# Changing an antibody Fv against transketolase

Target, transketolase (possibly a single domain): MECIVRHSVDDKVTVIAAGVTLHEALLAADELARKDIAIRVIDLFTVKPLDVITIITSAKATGGRVVTVEDHHPEGGIGEAVCAAVAMEPDIVVEQLAVVGVPRSGRSSELLNMFGIGASQIIQAVENLLEMD

Starting Fv: VH: EVKLVESGGDLVKPGGSLKLSCAASGFTSKIGPMSWVRQTPDKRLEWVATITIYRGKTYYPDSVKGRFTISRDNAKNTLYLQMSSLKSEDTAMYYCAREEFEDNELRGYWGQGTTVTVSS VL: DIELTQSPSSLTVTAGEKVTMSCKSSQSLLRYYTGVIYLTWYQQKPGQPPKLLIYWASNRASGVPDRFTGSGSGRDFTLTISSVQAEDLAVYYCQNTLGIRWTFGAGTKLELK

The predicted pose of the binder on its target:
Amino acid sequence: MECIVRHSVDDKVTVIAAGVTLHEALLAADELARKDIAIRVIDLFTVKPLDVITIITSAKATGGRVVTVEDHHPEGGIGEAVCAAVAMEPDIVVEQLAVVGVPRSGRSSELLNMFGIGASQIIQAVENLLEMD
Amino acid sequence: EVKLVESGGDLVKPGGSLKLSCAASGFTSKIGPMSWVRQTPDKRLEWVATITIYRGKTYYPDSVKGRFTISRDNAKNTLYLQMSSLKSEDTAMYYCAREEFEDNELRGYWGQGTTVTVSS
Amino acid sequence: DIELTQSPSSLTVTAGEKVTMSCKSSQSLLRYYTGVIYLTWYQQKPGQPPKLLIYWASNRASGVPDRFTGSGSGRDFTLTISSVQAEDLAVYYCQNTLGIRWTFGAGTKLELK
């Protein structure tokens, strides 16, 4: 099953999100579009097994630029799974956004921003990857 | 801290030319769009130009298209508006403006403006 | 282009009164996937540049007092000041920020009696 929830022919970065971070990734995509920057958003939650082919294809279509964002610890999370999936591919860079420290209750955009996994941090990660060009 | 400073406004005769500058500093993102907005004597706000930084695309309303050119010098972090074939209708306070999405909040930054008067 | 119509053009009120002003868009400013409405309210006091007051139709910018409330749906928007203070004397503009091409309403001027 296909997990790409937002895409265009001119996408510059692939953003991989799940659960509560999907809304933040879509908000980041909307704000970046207002800056004339297109990004692709993949919802990993809707993929039964990890779809390595879709991840690699999307990464290559977006210049090898990938951001992962999750409301979980880095260990055993989305970022590690994606890094493993692309490990044999040259010229793919993955910037991982995950929760570090002790999570608290609540999943509002304000709390997600405080934990460094909100739309603003996704936008900054995208912009940092584009400035590496 | 974020700062936008416009300069170059002057009194110009109809048909004349003028170049405005906007010095920008303190922004965390270097690839966001920058814009010129003018305020006419009747206090109406009118967008007049935008340049996207990443691809350098430029956008204008019909009222100034072909007469105004927005540009940017990335090394100097300075935005320009080259105006030509000026008309009395172009008399306004010209603001340099930028939006930034920071800390999950949309922020709008404006300079103090520079006055252009087109009069015979 | 998206046109914004503000009404009334001016308001004269007594300090402490509730004030409501309208902005109507010729097209929806709603993004379906996020539910974000790209309508901004600006406050401009005499001799100053515009200051961002409300973004996304209803979110107060940092430092904006609670008496300012933005509301509305995809085409019809309202700015309310629950108890007007002398420092609120300004012209209020709505702005379409859905895309790169900005459009502004003509403004509502708030005056004290």

The site is largely helical. It includes a target stretch from His23 to Lys35, the adjoining loop residues Asp36 and Ile37, and helical positions from Ser109 to Glu131. Numbering is sequential along each chain, not by an antibody scheme. All structures and outcomes here are computed, and none is measured. Each design is compared with the parent sequence, the best one up to that point.

## Heavy-chain I31H and D103L

Heavy-chain Ile31 packs against target Ile37, Glu127 and Leu130, while the backbone of Asp103 hydrogen-bonds to target Ser120. With both replaced, the modelled interface deteriorates sharply. No reliable pose emerges, and neither change can be blamed individually.

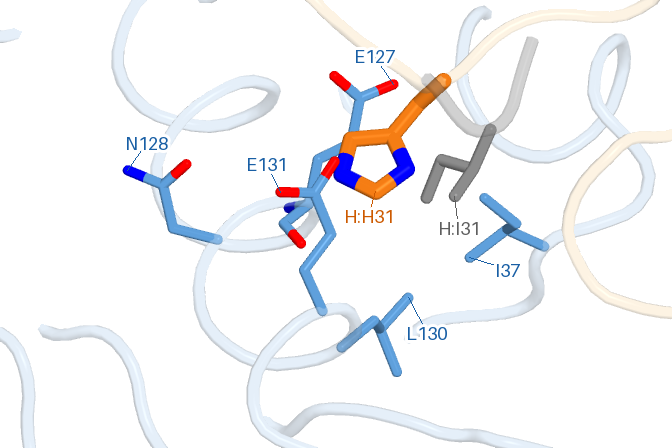
Heavy-chain I31H overlaid on the parent pose near target Ile37, Glu127 and Leu130, with the old side chain gray, the new one orange and target residues blue. Dashes in these pictures mark polar contacts in a single prediction; the text goes by what most predictions agree on, which may be fewer bonds.

## Heavy-chain N104W

Heavy-chain Asn104 hydrogen-bonds to target Glu24, Ala119 and Ser120 and rests against Asn113. Tryptophan brings a large deterioration, leaving the model without a dependable pose. The indole is probably too bulky for this polar niche.

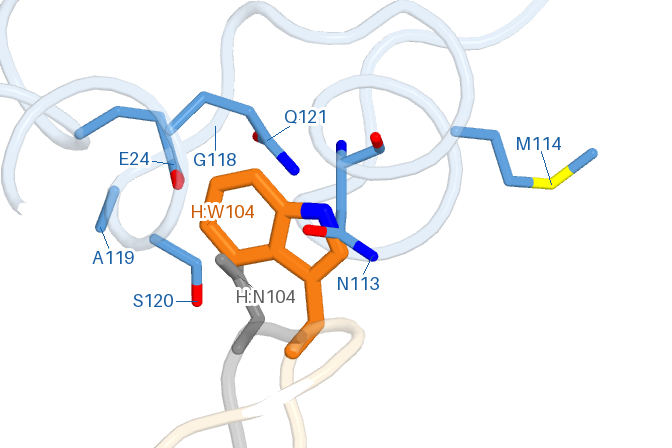
Heavy-chain N104W overlaid on the parent pose near target Glu24, Asn113 and Ser120.

## Heavy-chain E99D and D103N

Heavy-chain Glu99 forms a salt bridge with target Arg34, and Asp103 contacts target Ser120 through its backbone. The modelled interface improves, and this design becomes the parent sequence. Asp99 keeps the bridge, and Asn103 adds a hydrogen bond to target Asn113, although heavy-chain Asn104 loses several. Light-chain Tyr33 now meets target Leu26. Shedding a charge may suit this acidic target, but the two changes share the credit.

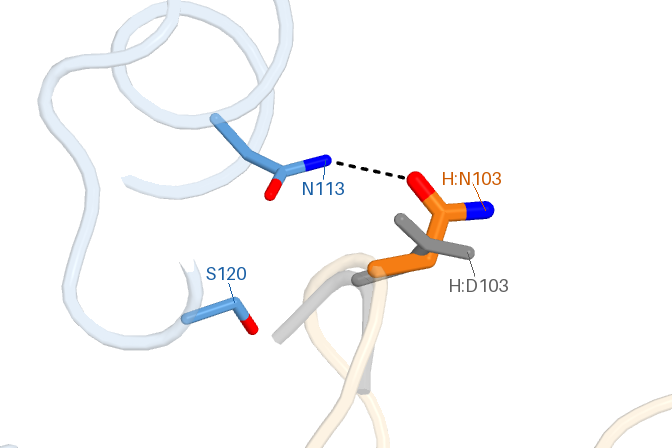
Heavy-chain D103N with target Asn113 and Ser120.

## Heavy-chain T28A and D99E

Heavy-chain Thr28 only grazes target Gln124, whereas Asp99 pairs with target Arg34. Here the modelled interface deteriorates greatly. Ala28 makes no lasting contact and Glu99 retains the bridge, but light-chain Tyr38 and Trp56 lose packing on target Asp30 and Glu31. The longer acid may displace neighbouring loops, though T28A could equally be responsible.

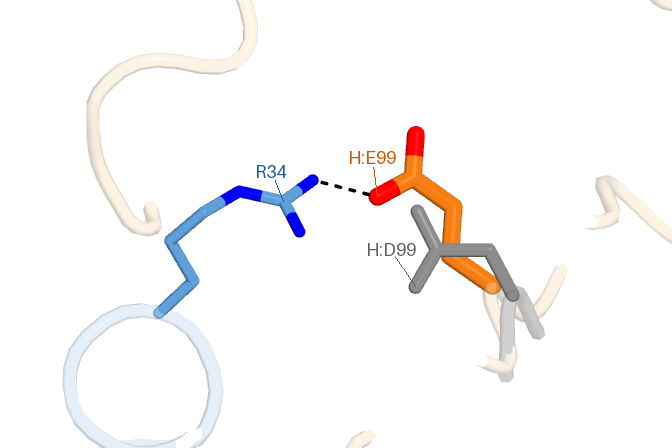
Heavy-chain D99E with target Arg34.

## Light-chain Y33G

Light-chain Tyr33 lies against target Leu26. Glycine causes a severe deterioration, and the model cannot place the Fv confidently. Removing the ring presumably both uncovers the leucine and loosens the binder's loop.

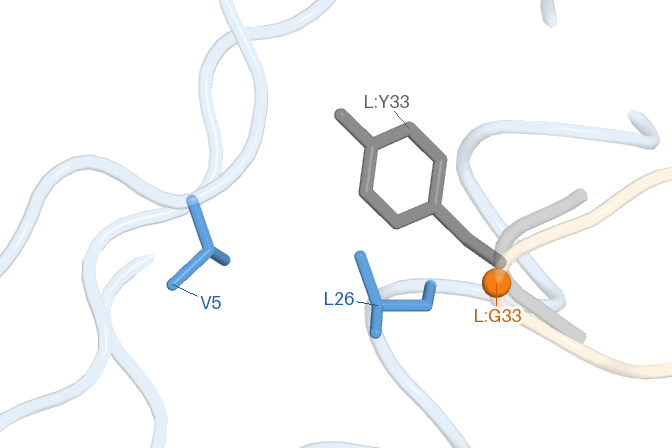
Light-chain Y33G with target Val5 and Leu26.

## Heavy-chain P33D

Heavy-chain Pro33 packs against target Lys35. When aspartate replaces it, the modelled interface deteriorates steeply. No trustworthy pose remains. Although an acid could pair with the lysine, proline's rigidity and nonpolar surface seem to matter more.

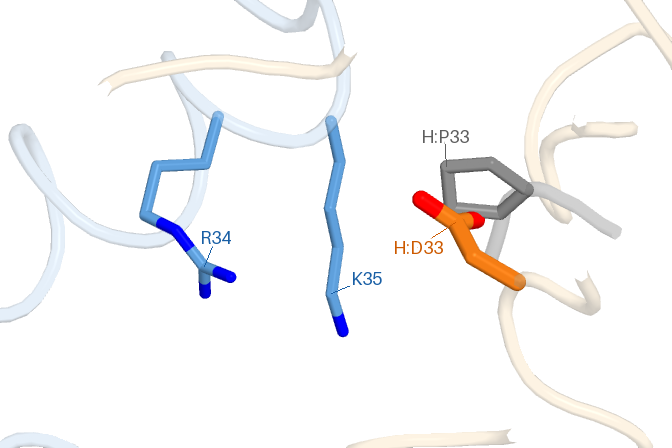
Heavy-chain P33D with target Arg34 and Lys35.

## Heavy-chain I31F

In the parent sequence, heavy-chain Ile31 touches target Glu127, Leu130 and Glu131. Phenylalanine improves the modelled interface and is carried forward. Its ring keeps these contacts and also reaches target Ile37, probably filling the hydrophobic patch more completely. Nearby, heavy-chain Lys30 gains a salt bridge to target Glu131 and Ser29 a hydrogen bond to target Lys35, while some light-chain contacts with target Asp30 and Glu31 lapse.

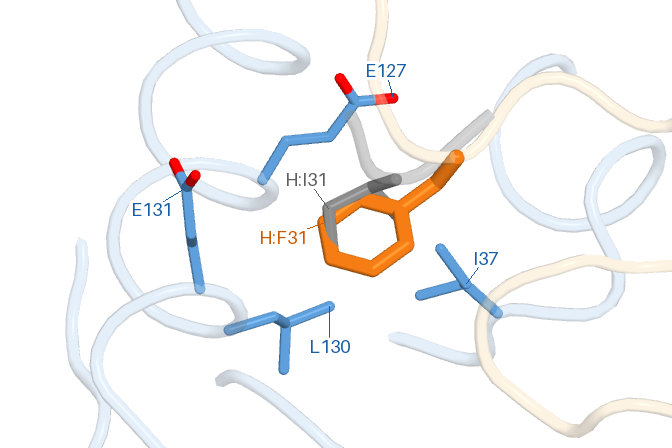
Heavy-chain I31F with target Ile37, Glu127, Leu130 and Glu131.

## Heavy-chain D99S

This change removes the carboxylate through which heavy-chain Asp99 engages target Arg34. A large deterioration follows. The Fv has no convincing pose, suggesting that a small hydroxyl cannot replace the charge pair.

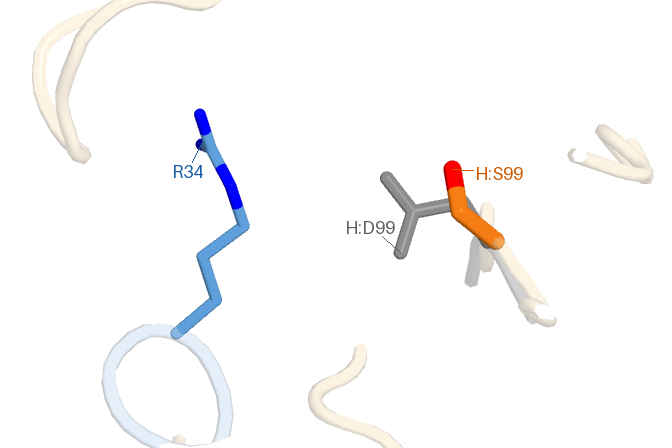
Heavy-chain D99S with target Arg34.

## Light-chain Y38R

Light-chain Tyr38 hydrogen-bonds to target Glu31 and leans on Arg34. With arginine, the modelled interface is essentially unchanged, so the parent sequence stays. Arg38 forms a salt bridge with Glu31 but also approaches the positive Arg34, and the two effects may cancel.

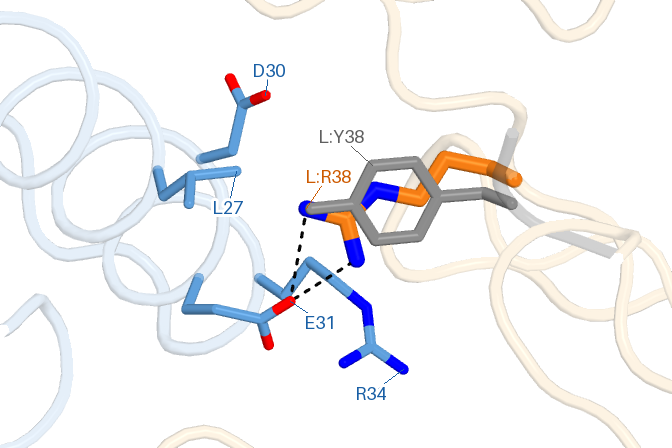
Light-chain Y38R with target Leu27, Asp30, Glu31 and Arg34.

## Light-chain Y33F

Light-chain Tyr33, which contacts target Leu26, here loses only its hydroxyl. The modelled interface holds about level, and tyrosine is retained. Phe33 merely brushes target His23 and Leu26. Given the glycine result, the ring appears more important than the hydroxyl, perhaps partly by shaping its loop.

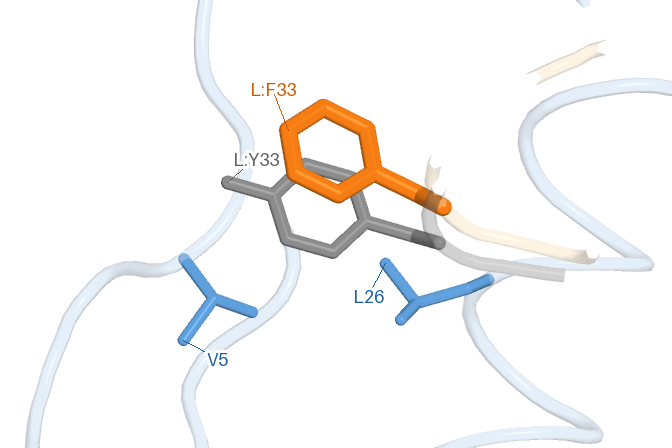
Light-chain Y33F with target Val5 and Leu26.

## Heavy-chain N104T

Heavy-chain Asn104 now rests on target Asn113, with a backbone hydrogen bond to Ser120. Threonine makes the modelled interface deteriorate drastically. The Fv adopts a different pose, in which Thr104 has no stable target contact. Since both a large and a small replacement fare poorly, asparagine's particular shape or backbone preference is probably important.

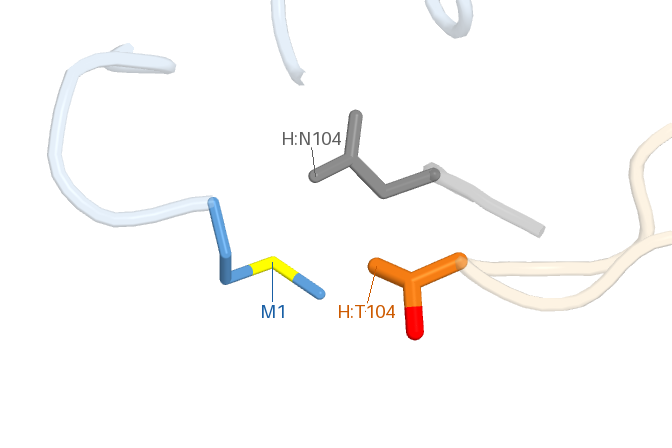
Heavy-chain N104T near target Met1, with the earlier binder overlaid on this design's pose.

## Heavy-chain E102D

Heavy-chain Glu102 makes only glancing contact with target Ser120. Shortening it leaves the modelled interface much the same, and the change is not kept. Asp102 is just as peripheral, which likely explains the tolerance.

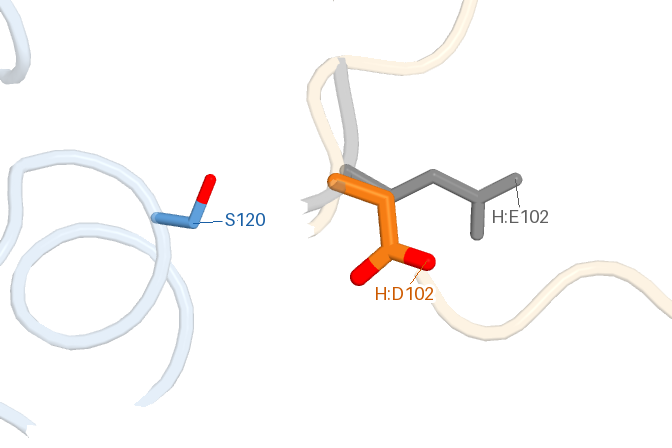
Heavy-chain E102D with target Ser120.

## Heavy-chain K30Y

Heavy-chain Lys30 both packs against target Glu131 and forms a salt bridge with it. The modelled interface deteriorates with tyrosine. Tyr30 preserves the packing but not the bridge, pointing to a role for the positive charge, although contacts around target Asp36 also shift.

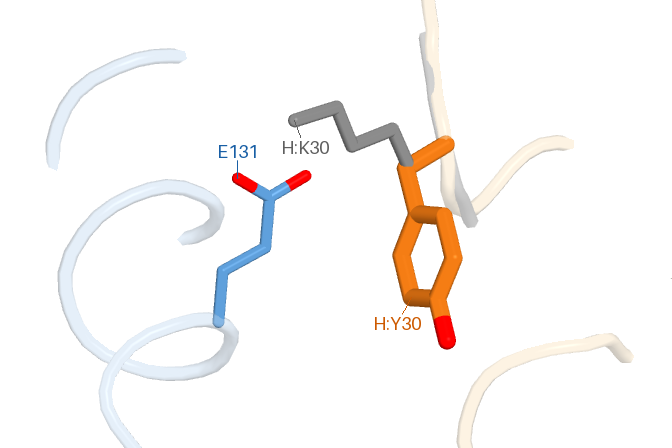
Heavy-chain K30Y with target Glu131.

## Light-chain Y38A

Alanine removes the ring with which light-chain Tyr38 touches target Arg34 and hydrogen-bonds to Glu31. The modelled interface improves greatly, making this design the parent sequence. Ala38 has no persistent target contact, but heavy-chain Thr52 gains packing on target Lys35 and heavy-chain Glu100 a salt bridge with it. A few other polar contacts disappear. The contacts explain the gain only partly; both tyrosine and arginine may crowd the target helix, whereas alanine leaves it room.

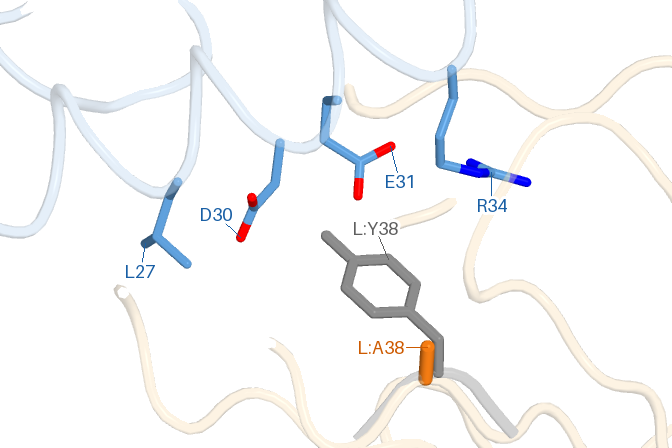
Light-chain Y38A with target Leu27, Asp30, Glu31 and Arg34.

## Heavy-chain T52K and D99Y

Heavy-chain Thr52 packs against target Lys35 and Asp36 and hydrogen-bonds to the latter, while Asp99 bridges to target Arg34. Replacing both produces a large deterioration. Lys52 lies against Arg34 and Asp36 without that hydrogen bond, and Tyr99 scarcely reaches Arg34. Loss of the salt bridge would fit the D99S result, but either change could contribute.

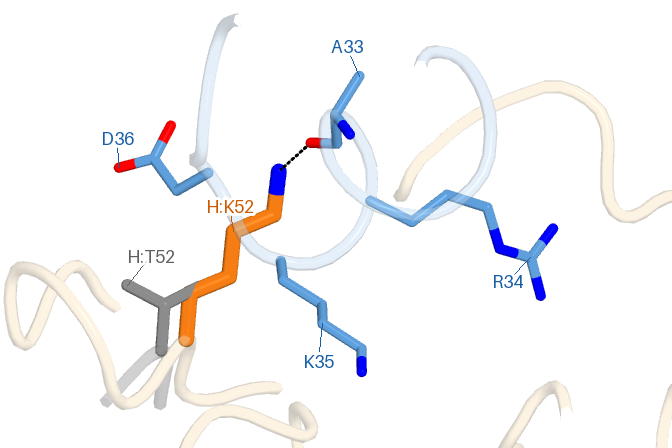
Heavy-chain T52K with target Arg34, Lys35 and Asp36.

## Heavy-chain F101L and light-chain L98W

Heavy-chain Phe101 packs against target Glu31 and Ile123, and light-chain Leu98 just skims target Arg34. The modelled interface neither improves nor deteriorates appreciably, and the parent sequence stands. Leu101 keeps the packing and adds contact with target Ala119 and a backbone hydrogen bond to Ser120, while Trp98 remains marginal. Both positions may be tolerant, though opposing effects cannot be excluded.

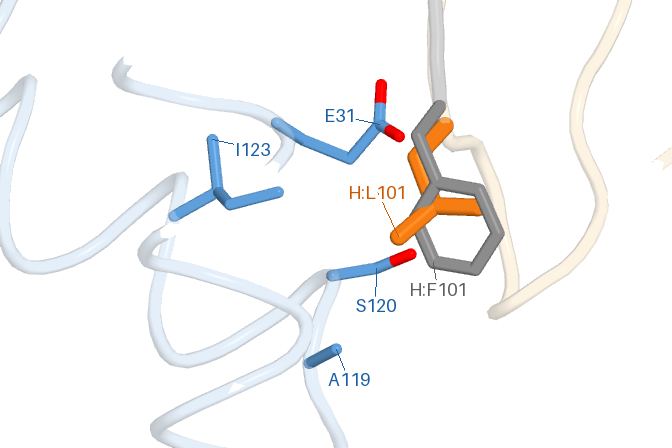
Heavy-chain F101L with target Glu31, Ala119, Ser120 and Ile123.

## The resulting design

The best design combines heavy-chain I31F, E99D and D103N with light-chain Y38A. Its modelled interface is confidently predicted and greatly improved over the start.

Final Fv: VH: EVKLVESGGDLVKPGGSLKLSCAASGFTSKFGPMSWVRQTPDKRLEWVATITIYRGKTYYPDSVKGRFTISRDNAKNTLYLQMSSLKSEDTAMYYCARDEFENNELRGYWGQGTTVTVSS VL: DIELTQSPSSLTVTAGEKVTMSCKSSQSLLRYYTGVIALTWYQQKPGQPPKLLIYWASNRASGVPDRFTGSGSGRDFTLTISSVQAEDLAVYYCQNTLGIRWTFGAGTKLELK

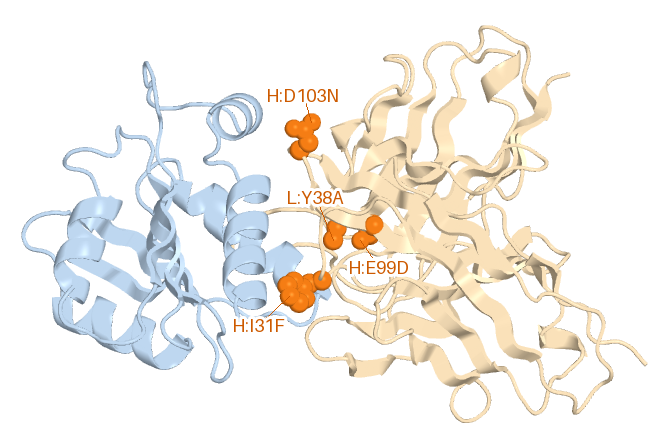
The whole final complex, with the target pale blue, the binder pale orange and side chains that differ from the start as orange spheres.

## What this target wants from a binder

The predictions favor nonpolar cover for two target patches: phenylalanine at heavy-chain 31 for Ile37 and Leu130, and an aromatic ring at light-chain 33 near Leu26. Heavy-chain 101 covers target Ile123 with phenylalanine or, apparently, leucine.

They also favor matched charges, with an acid at heavy-chain 99, probably best as aspartate, facing target Arg34, and lysine at heavy-chain 30 facing target Glu131. Heavy-chain Pro33 is worth preserving beside target Lys35, as is heavy-chain Asn104 beside target Asn113 and Ser120. Asparagine also fits at heavy-chain 103, although its benefit is not isolated.

Light-chain 38 does best with a small side chain, even at the cost of direct contacts. The predictions argue against bulk there, glycine at light-chain 33, an acid at heavy-chain 33, replacing heavy-chain Asn104, and neutralizing heavy-chain 30 or 99.